# Designing a minibinder for a Pseudomonadota helix-turn-helix protein

The target is a helix-turn-helix protein from Pseudomonadota, possibly just one domain of it.

Target sequence: MVTPPHREGGQVQFIDRRVPHRSTDSRINTLLDYLQQHVPESHDFDALAQQVSMSRRTLTRHFQKSTGMSIGEWISSERIRRSQELLETTDRSVERVSEQVGFQSAITFRQAFRQKPGVSPFEWRKTFRGAVNALLHAISDRAVARRRRWLQSPSAWRVK

Starting binder: MKKVSEFRLYAEYNRAPRSGRPTYSLIAEFAVDGKPERVSVDSPFFGDAFTDRFVEKVREKLEE

Structure prediction before any mutation:
């Protein structure tokens, strides 16, 4: 993930934390694929290194080079991204969202969320839902096809 | 009337590359008569005025 994500001609190198990027090292790509499926879980970094046939030191170096951040930072960033998705698409409490994405406490989660994206989880949910509701009303006025099932379900507003 | 489908809405947080200033984005991706379209707005603030601009921009795209 040293190379930027592929967005349509944009500032992809300035959004280089976005996945899915492919490293030139196939073992880092294998690890990223694994981590994507196991984000909420607790991770032993020695076990991760063994999983991809690297020493702990080699893994740390190659992961930083490929992604621009440590493994721990990557996991935390992905947990925050997924929490944004849950805040947008579910009514789960902030506490349950933090547990679901793998934070050990709601306090730690709120601290991380305040650092990036910089508003509270509650404010993120409230503002996003306001935008959804306003858009649904605007679309209804323009005779949009009967895709309201898509728009009425919070999951229909989601990037997978 | 044009047919709109595959509607996806999401928000992002980034930092501007030149100033380092925090930036919020609202993004809508959808298809109009099968043609993919994308609308986004950026703001340093994540609040009601921002969402109003976003909705107006989506509405304008649907009227094209």
């Amino acid at each position: 993930m040293v190379t930027p994500p592929h967005r349509e001609g944009g500032q992809v190198q300035f959004i280089d934390r976005r996945v899915p990027h492919r490293s030139t090292d196939s073992r880092i790509n294998t690890l990223l694929d694994y981590l994507q499926q196991h984000v909420p879980e607790s991770h032993d970094f020695d076990a991760l290194a063994q999983q991809v046939s690297m020493s702990r030191r080699t893994l740390t170096r190659h992961f930083q080079k490929s992604t621009g951040m440590s493994i721990g930072e990557w996991i935390s960033s992905e947990r925050i991204r997924r929490s944004q998705e849950l805040l947008e698409t579910t009514d789960r409490s902030v506490e349950r969202v933090s547990e679901q994405v793998g934070f050990q406490s709601a306090i730690t989660f709120r601290q991380a969320f305040r650092q990036k994206p910089g508003v509270s989880p509650f404010e993120w949910r409230k503002t996003f839902r306001g935008a959804v509701n306003a858009l649904l009303h605007a679309i209804s006025d323009r005779a949009v096809a009967r895709r309201r099932r898509w728009l009425q379900s919070p999951s229909a507003w989601r990037v997978k | 009337m044009k047919k709109v489908s595959e509607f996806r809405l999401y928000a992002e947080y980034n930092r501007a590359p030149r100033s380092g200033r925090p930036t919020y984005s609202l993004i809508a991706e959808f298809a109009v008569d099968g043609k993919p379209e994308r609308v986004s707005v950026d703001s340093p603030f994540f609040g009601d005025a921002f969402t109003d601009r976003f909705v107006e921009k989506v509405r304008e795209k649907l009227e094209e």

All structures and binding changes here are computed by a model that scores predicted interfaces, and none is measured.

## L9Q + A11W

Predicted affinity decreases, and the mutant has no reliable pose. In the starting binder, strand residue Leu9 rests against the target's Phe128, Val132, Leu135 and Trp157, while Ala11 meets Trp124 and Phe128. Glutamine's polarity or tryptophan's bulk could each disturb this hydrophobic surface.

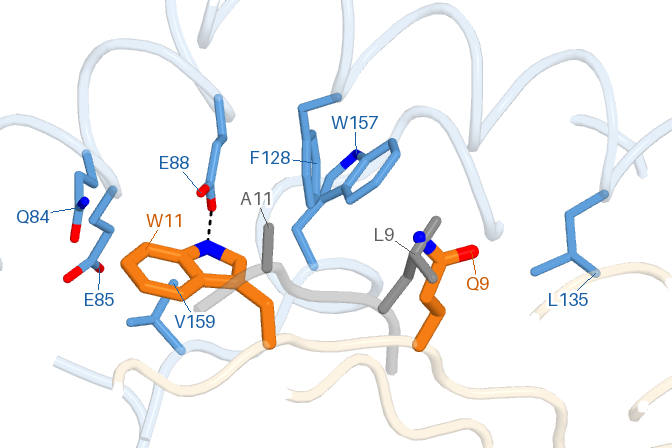
L9Q and A11W near target Phe128, Leu135 and Trp157, with old side chains gray, new ones orange and target residues blue. Only one of the repeated predictions is pictured each time, with dashes for its possible hydrogen bonds; only those that persist from model to model count as bonds in the text.

## Y10F

The modelled interface is about as good as before. The binder's Tyr10 only grazes target Glu88, Phe128 and Val159. In a shifted pose, phenylalanine lies against target Gln13, and binder Phe7 leaves target Leu151. The hydroxyl seems dispensable, but the starting design remains the running best.

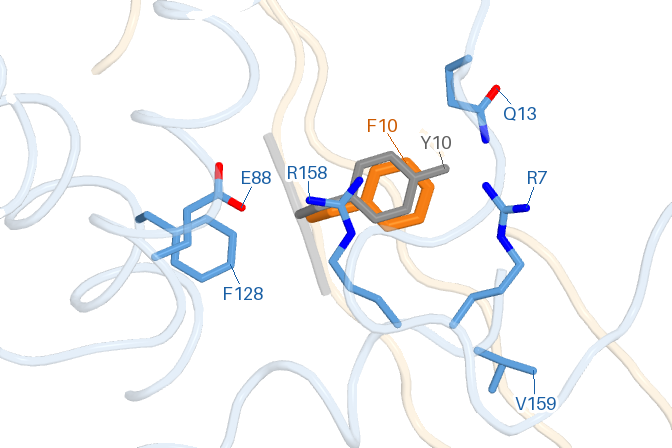
Y10F with target Gln13, Glu88, Phe128 and Val159.

## F7L + F46R + T51A

This mutant is inferior by the score and cannot be placed confidently. All three original residues touch the target: Phe7 at Leu135, Ile139, Leu151 and Trp157, Phe46 at Trp124 and Thr127, and Thr51 at Ala131. Two swaps trim side chains and one puts charge beside an aromatic ring, so the cause is ambiguous.

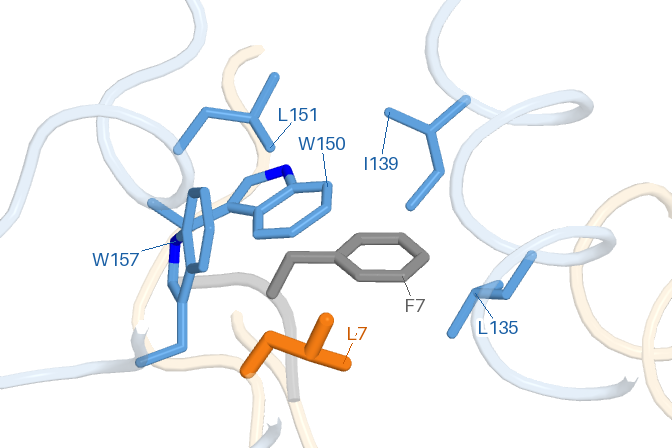
F7L with target Leu135, Ile139, Leu151 and Trp157.

## L9Y + F54I + V58A

Predicted affinity holds roughly steady, and the swaps are not kept. The binder's Tyr9 retains target Phe128, Val132 and Leu135 and trades Trp157 for Ala131, suggesting room for a ring. In the binder's helix, position 54 still only brushes target Leu135, and the shorter Ala58 loosens its contact there.

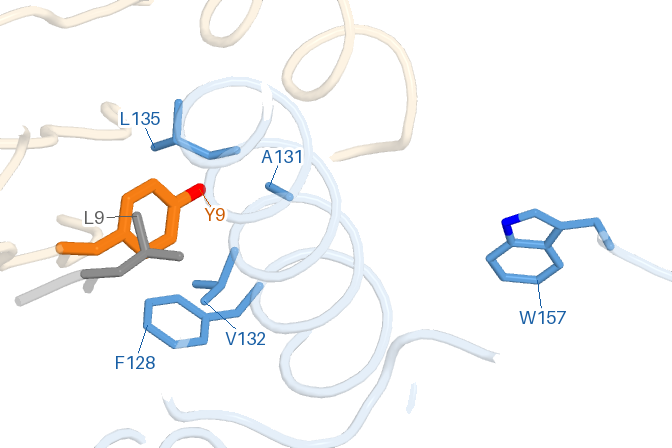
L9Y with target Phe128, Ala131, Val132, Leu135 and Trp157.

## F46H

The modelled interface deteriorates, leaving no dependable pose. This lone swap isolates the binder's loop residue Phe46, which lies against target Trp124 and Thr127. Histidine is also aromatic but is smaller and more polar, so the site probably favors a nonpolar ring.

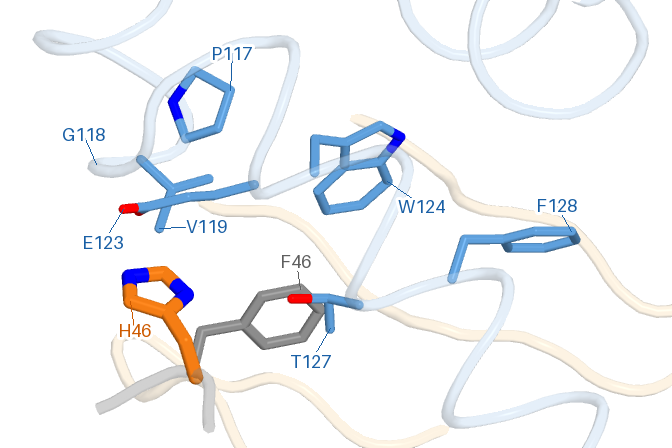
F46H with target Val119, Glu123, Trp124 and Thr127.

## K3R + A11S + G47Y

Predicted affinity falls, and the model finds no convincing placement. Arginine preserves the positive charge that binder Lys3 holds near target Arg147. Serine brings a hydroxyl to where binder Ala11 meets target Trp124 and Phe128, and tyrosine replaces a flexible loop glycine grazing target Thr127. Any of these might contribute.

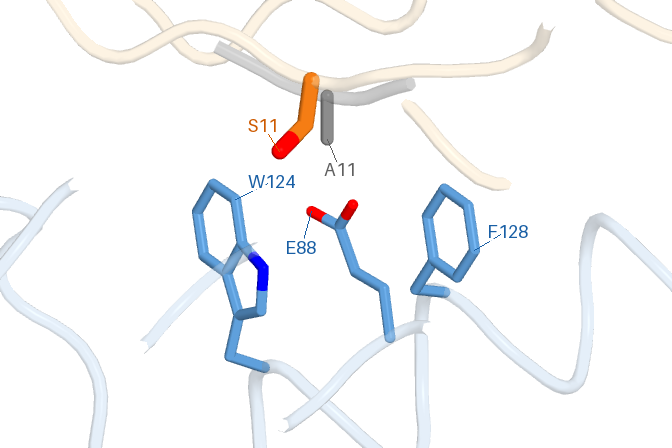
A11S, laid onto the earlier design's pose, with target Glu88, Trp124 and Phe128.

## M1Y + K3R + P17T

By the score, this mutant is level with the running best, which stays. Binder position 1 gives up target Ala143 for a glancing touch on Arg146, and position 17 makes no lasting contact either way. Binder Arg3 moves away from target Arg147, but binder Arg15 approaches target Lys116, perhaps exchanging one repulsion for another.

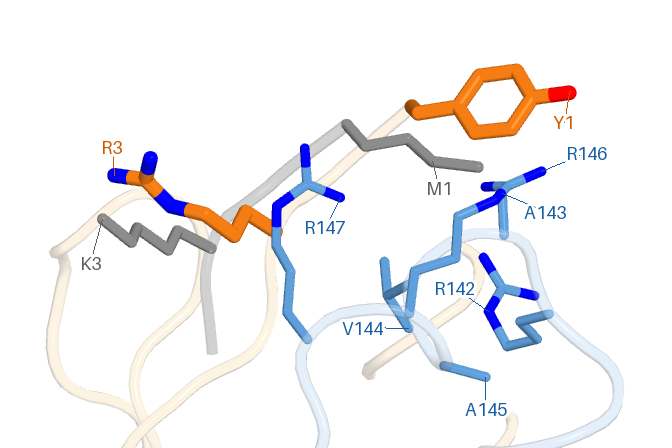
M1Y and K3R with target Ala143, Val144, Arg146 and Arg147.

## L9R

The modelled interface deteriorates, and its pose becomes uncertain. Arginine puts a charge where binder Leu9 sits among target Phe128, Val132, Leu135 and Trp157. Since tyrosine was tolerated here, the cost of burying charge is a likelier explanation than size alone.

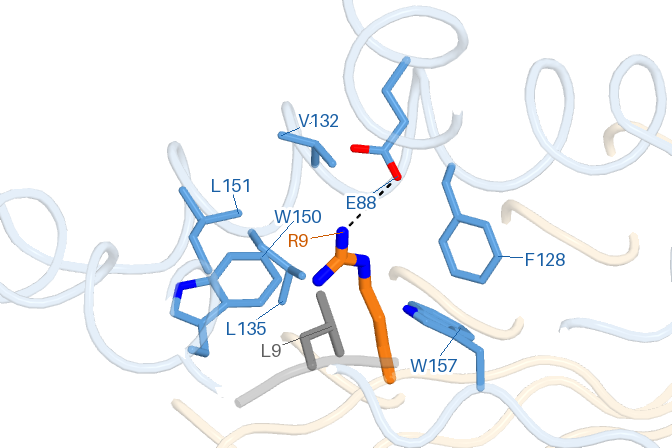
L9R with target Phe128, Val132, Leu135 and Trp157.

## F7Y + Y24R + R59F

Predicted affinity decreases, with no trustworthy pose. The binder's Tyr24 hydrogen-bonds to the backbone of target Pro117 and rests on that residue and Trp124, an arrangement arginine may not reproduce. Binder position 7 also gains a hydroxyl in hydrophobic surroundings. Any benefit from removing binder Arg59's charge near target Arg142 is hidden.

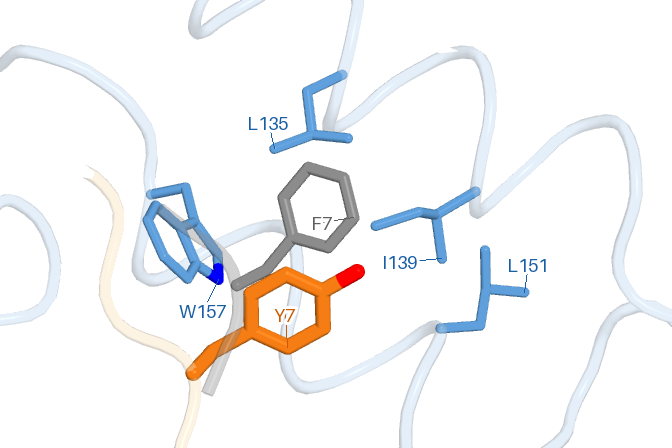
F7Y with target Leu135, Ile139, Leu151 and Trp157.

## K3R + R8K + Y13F

Predicted affinity is essentially unchanged, so the starting design stands. The binder's Phe13 covers target Lys116 and Pro117 as tyrosine did, suggesting that the ring matters more than the hydroxyl. Binder Arg3 has no stable partner, and position 8 merely skims target Ala156 instead of Val159.

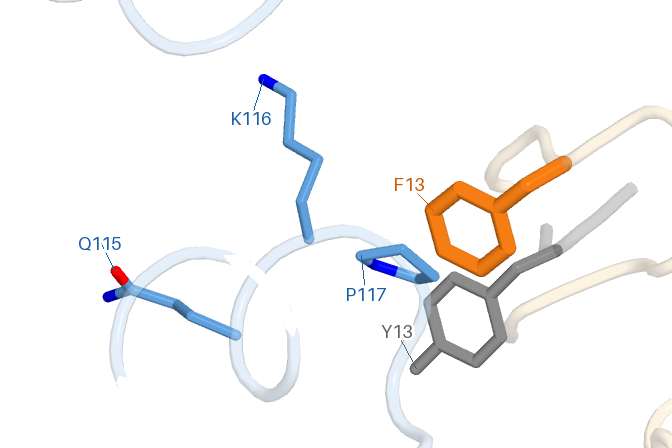
Y13F with target Gln115, Lys116 and Pro117.

## L9I + F46S

The mutant is inferior by the score and lacks a well-defined pose. Isoleucine keeps binder position 9 hydrophobic, whereas serine strips away the ring facing target Trp124 and Thr127. The F46H result makes serine the likelier cause, though the pair cannot prove it.

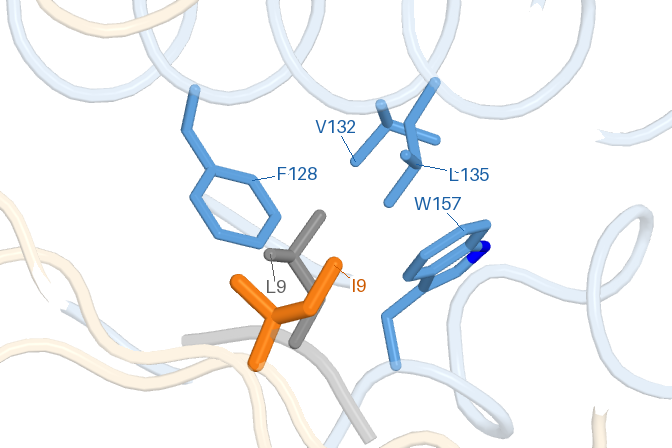
L9I, laid onto the earlier design's pose, with target Phe128, Val132, Leu135 and Trp157.

## F7L + S40R

Predicted affinity increases greatly, and this mutant becomes the running best. The binder's Leu7 keeps target Leu135, drops Phe7's other partners, and gains both packing and a backbone-to-backbone hydrogen bond with target Val159. Binder Arg40 only grazes target Arg7, where serine had no steady contact.

As the pose shifts, binder Val4 reaches target Ile139 and binder Leu26 reaches target Ala131. The smaller leucine may let the binder reseat, but neither swap is tested alone. F7L's earlier setback may therefore have come from its companions.

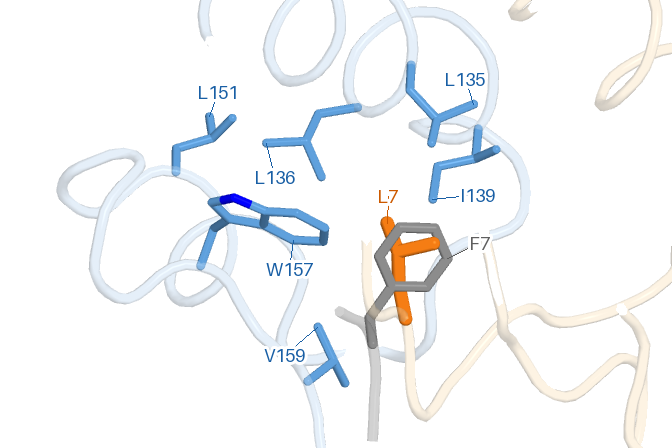
F7L with target Leu135, Ile139, Leu151, Trp157 and Val159.

## A11L

The modelled interface improves, and the swap is carried forward. Like alanine, the binder's Leu11 contacts target Trp124 and Phe128, but its larger nonpolar side chain probably fills the space better. With the accompanying shift, binder Leu7 picks up target Ile139 and binder Phe46 adds target Glu123.

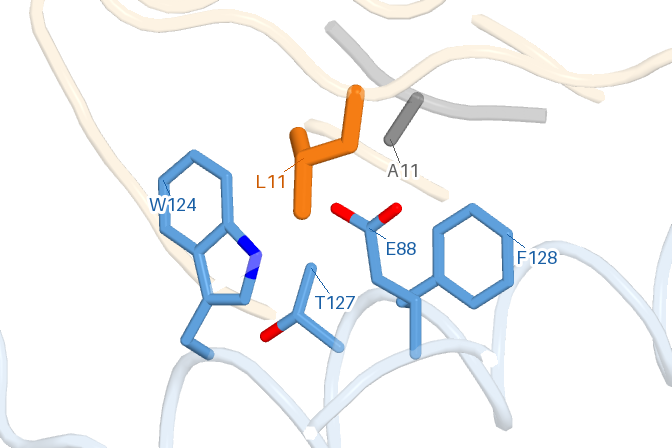
A11L with target Glu88, Trp124, Thr127 and Phe128.

## V4L + L11F

Predicted affinity drops sharply. The binder's Phe11 adds target Thr127, and Leu4 exchanges packing on target Ile139 for a backbone hydrogen bond to Arg147. Binder Leu7 moves from target Ile139 to Leu151, while binder Leu9 and Leu26 both lose target Ala131. A ring at position 11 may pry the surfaces apart, consistent with the A11W mutant, but neither case isolates it.

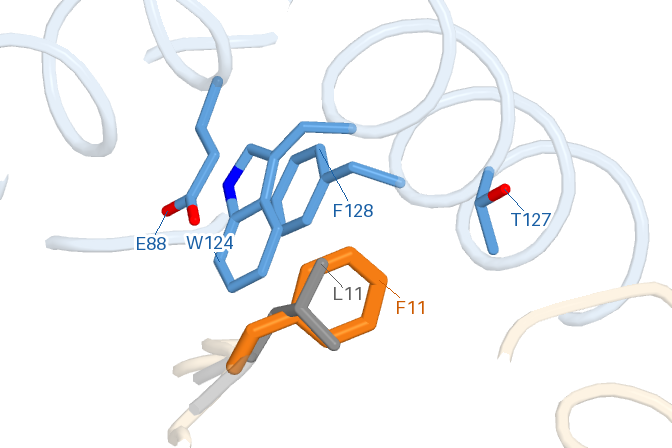
L11F, with the old binder laid onto the new pose, near target Trp124, Thr127 and Phe128.

## R15K + F46H + V58I

This mutant is far inferior by the score. The binder's Phe46 spans target Val119, Glu123, Trp124 and Thr127, whereas histidine retains only Val119. Binder Ile58 keeps target Leu135, and Lys15 loses a faint touch on target Gln115. Binder Val4 and Leu7 also slip off target Ile139. Histidine is the leading suspect, having already hurt on its own.

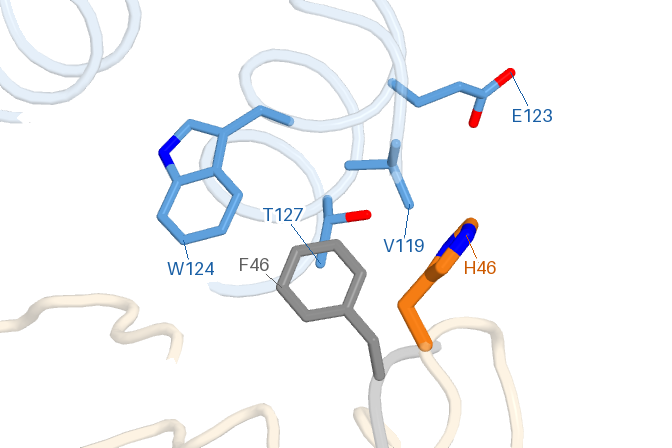
F46H with target Val119, Glu123, Trp124 and Thr127.

## L9I + L62I + E63D

Predicted affinity increases, giving a new running best. The binder's Ile9 keeps target Val132 and trades Phe128 and Ala131 for Leu135. Binder Ile62 stays on target Arg142 but releases Ile139. Binder Asp63 forms a salt bridge with Arg142, which Glu63 made in the starting design but has since lost.

Binder Phe54 and Val55 also gain target Ala131 and Leu135, respectively. The restored charge pair and closer helix packing may both help, though no swap can take sole credit.

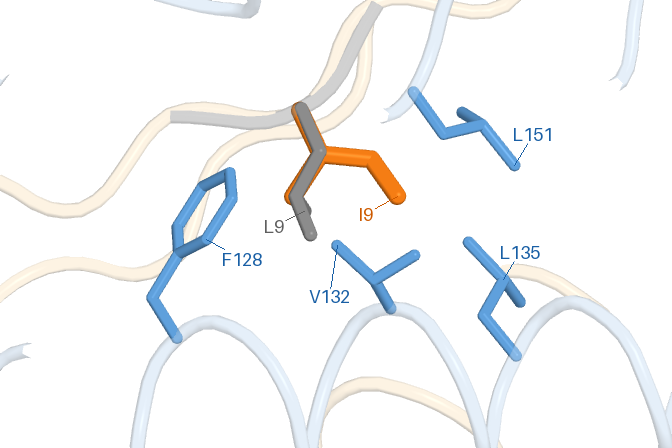
L9I, with the old binder laid onto the new pose, near target Phe128, Val132 and Leu135.

## D42S + F46Y

The modelled interface deteriorates severely. Binder position 42 has no steady target contact before or after. The binder's Tyr46 keeps target Val119, Trp124 and Thr127, loses Glu123, and hydrogen-bonds to the Trp124 backbone. These contacts do not explain so large a loss; burying the hydroxyl may be costly, or D42S may act indirectly.

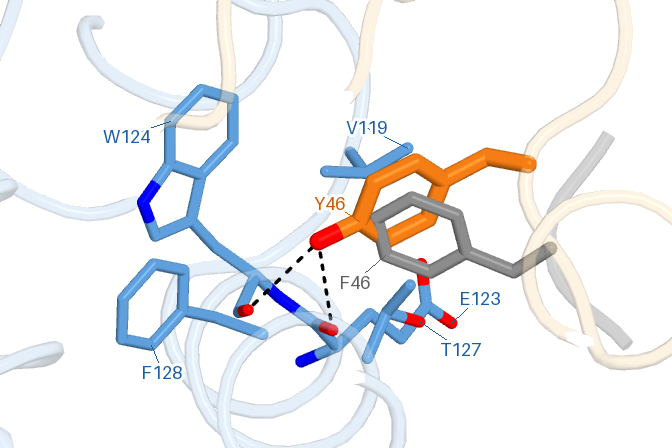
F46Y with target Val119, Glu123, Trp124 and Thr127.

## The best design

The best design carries F7L + L9I + A11L + S40R + L62I + E63D. It is far superior to the start by the score, and its interface is predicted with confidence.

Final binder: MKKVSELRIYLEYNRAPRSGRPTYSLIAEFAVDGKPERVRVDSPFFGDAFTDRFVEKVREKIDE

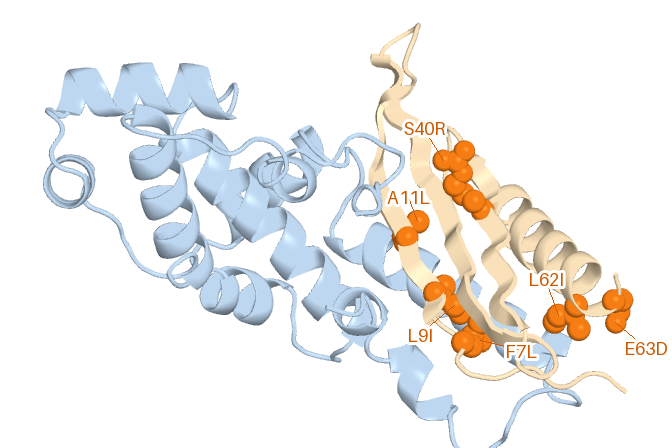
The final complex, with the target pale blue, the binder pale orange and side chains that differ from the start as orange spheres.

## What this target wants from a binder

The predictions favor nonpolar coverage of the target's helical surface from Trp124 to Ile139. On the binder, that means leucine at 7 against target Leu135, isoleucine at 9 against Val132 and Leu135, and leucine at 11 against Trp124 and Phe128. The binder's Leu26, Phe54, Val55 and Val58 extend this coverage around target Ala131 and Leu135.

They also favor keeping the binder's Phe46, since every mutant replacing it fares worse, even with tyrosine. Binder Tyr24 and a ring at 13 cover the target's Pro117 loop. At the other edge, binder Val4 rests on target Ile139 and makes backbone hydrogen bonds with Arg142 and Val144, while binder Asp63 pairs with Arg142.

The predictions argue against charge at binder position 9 and polar groups at 46. Less certainly, they disfavor serine or bulky rings at 11. A new hydrogen bond does not by itself signal higher predicted affinity, so judge each swap by the packing it preserves across the whole interface.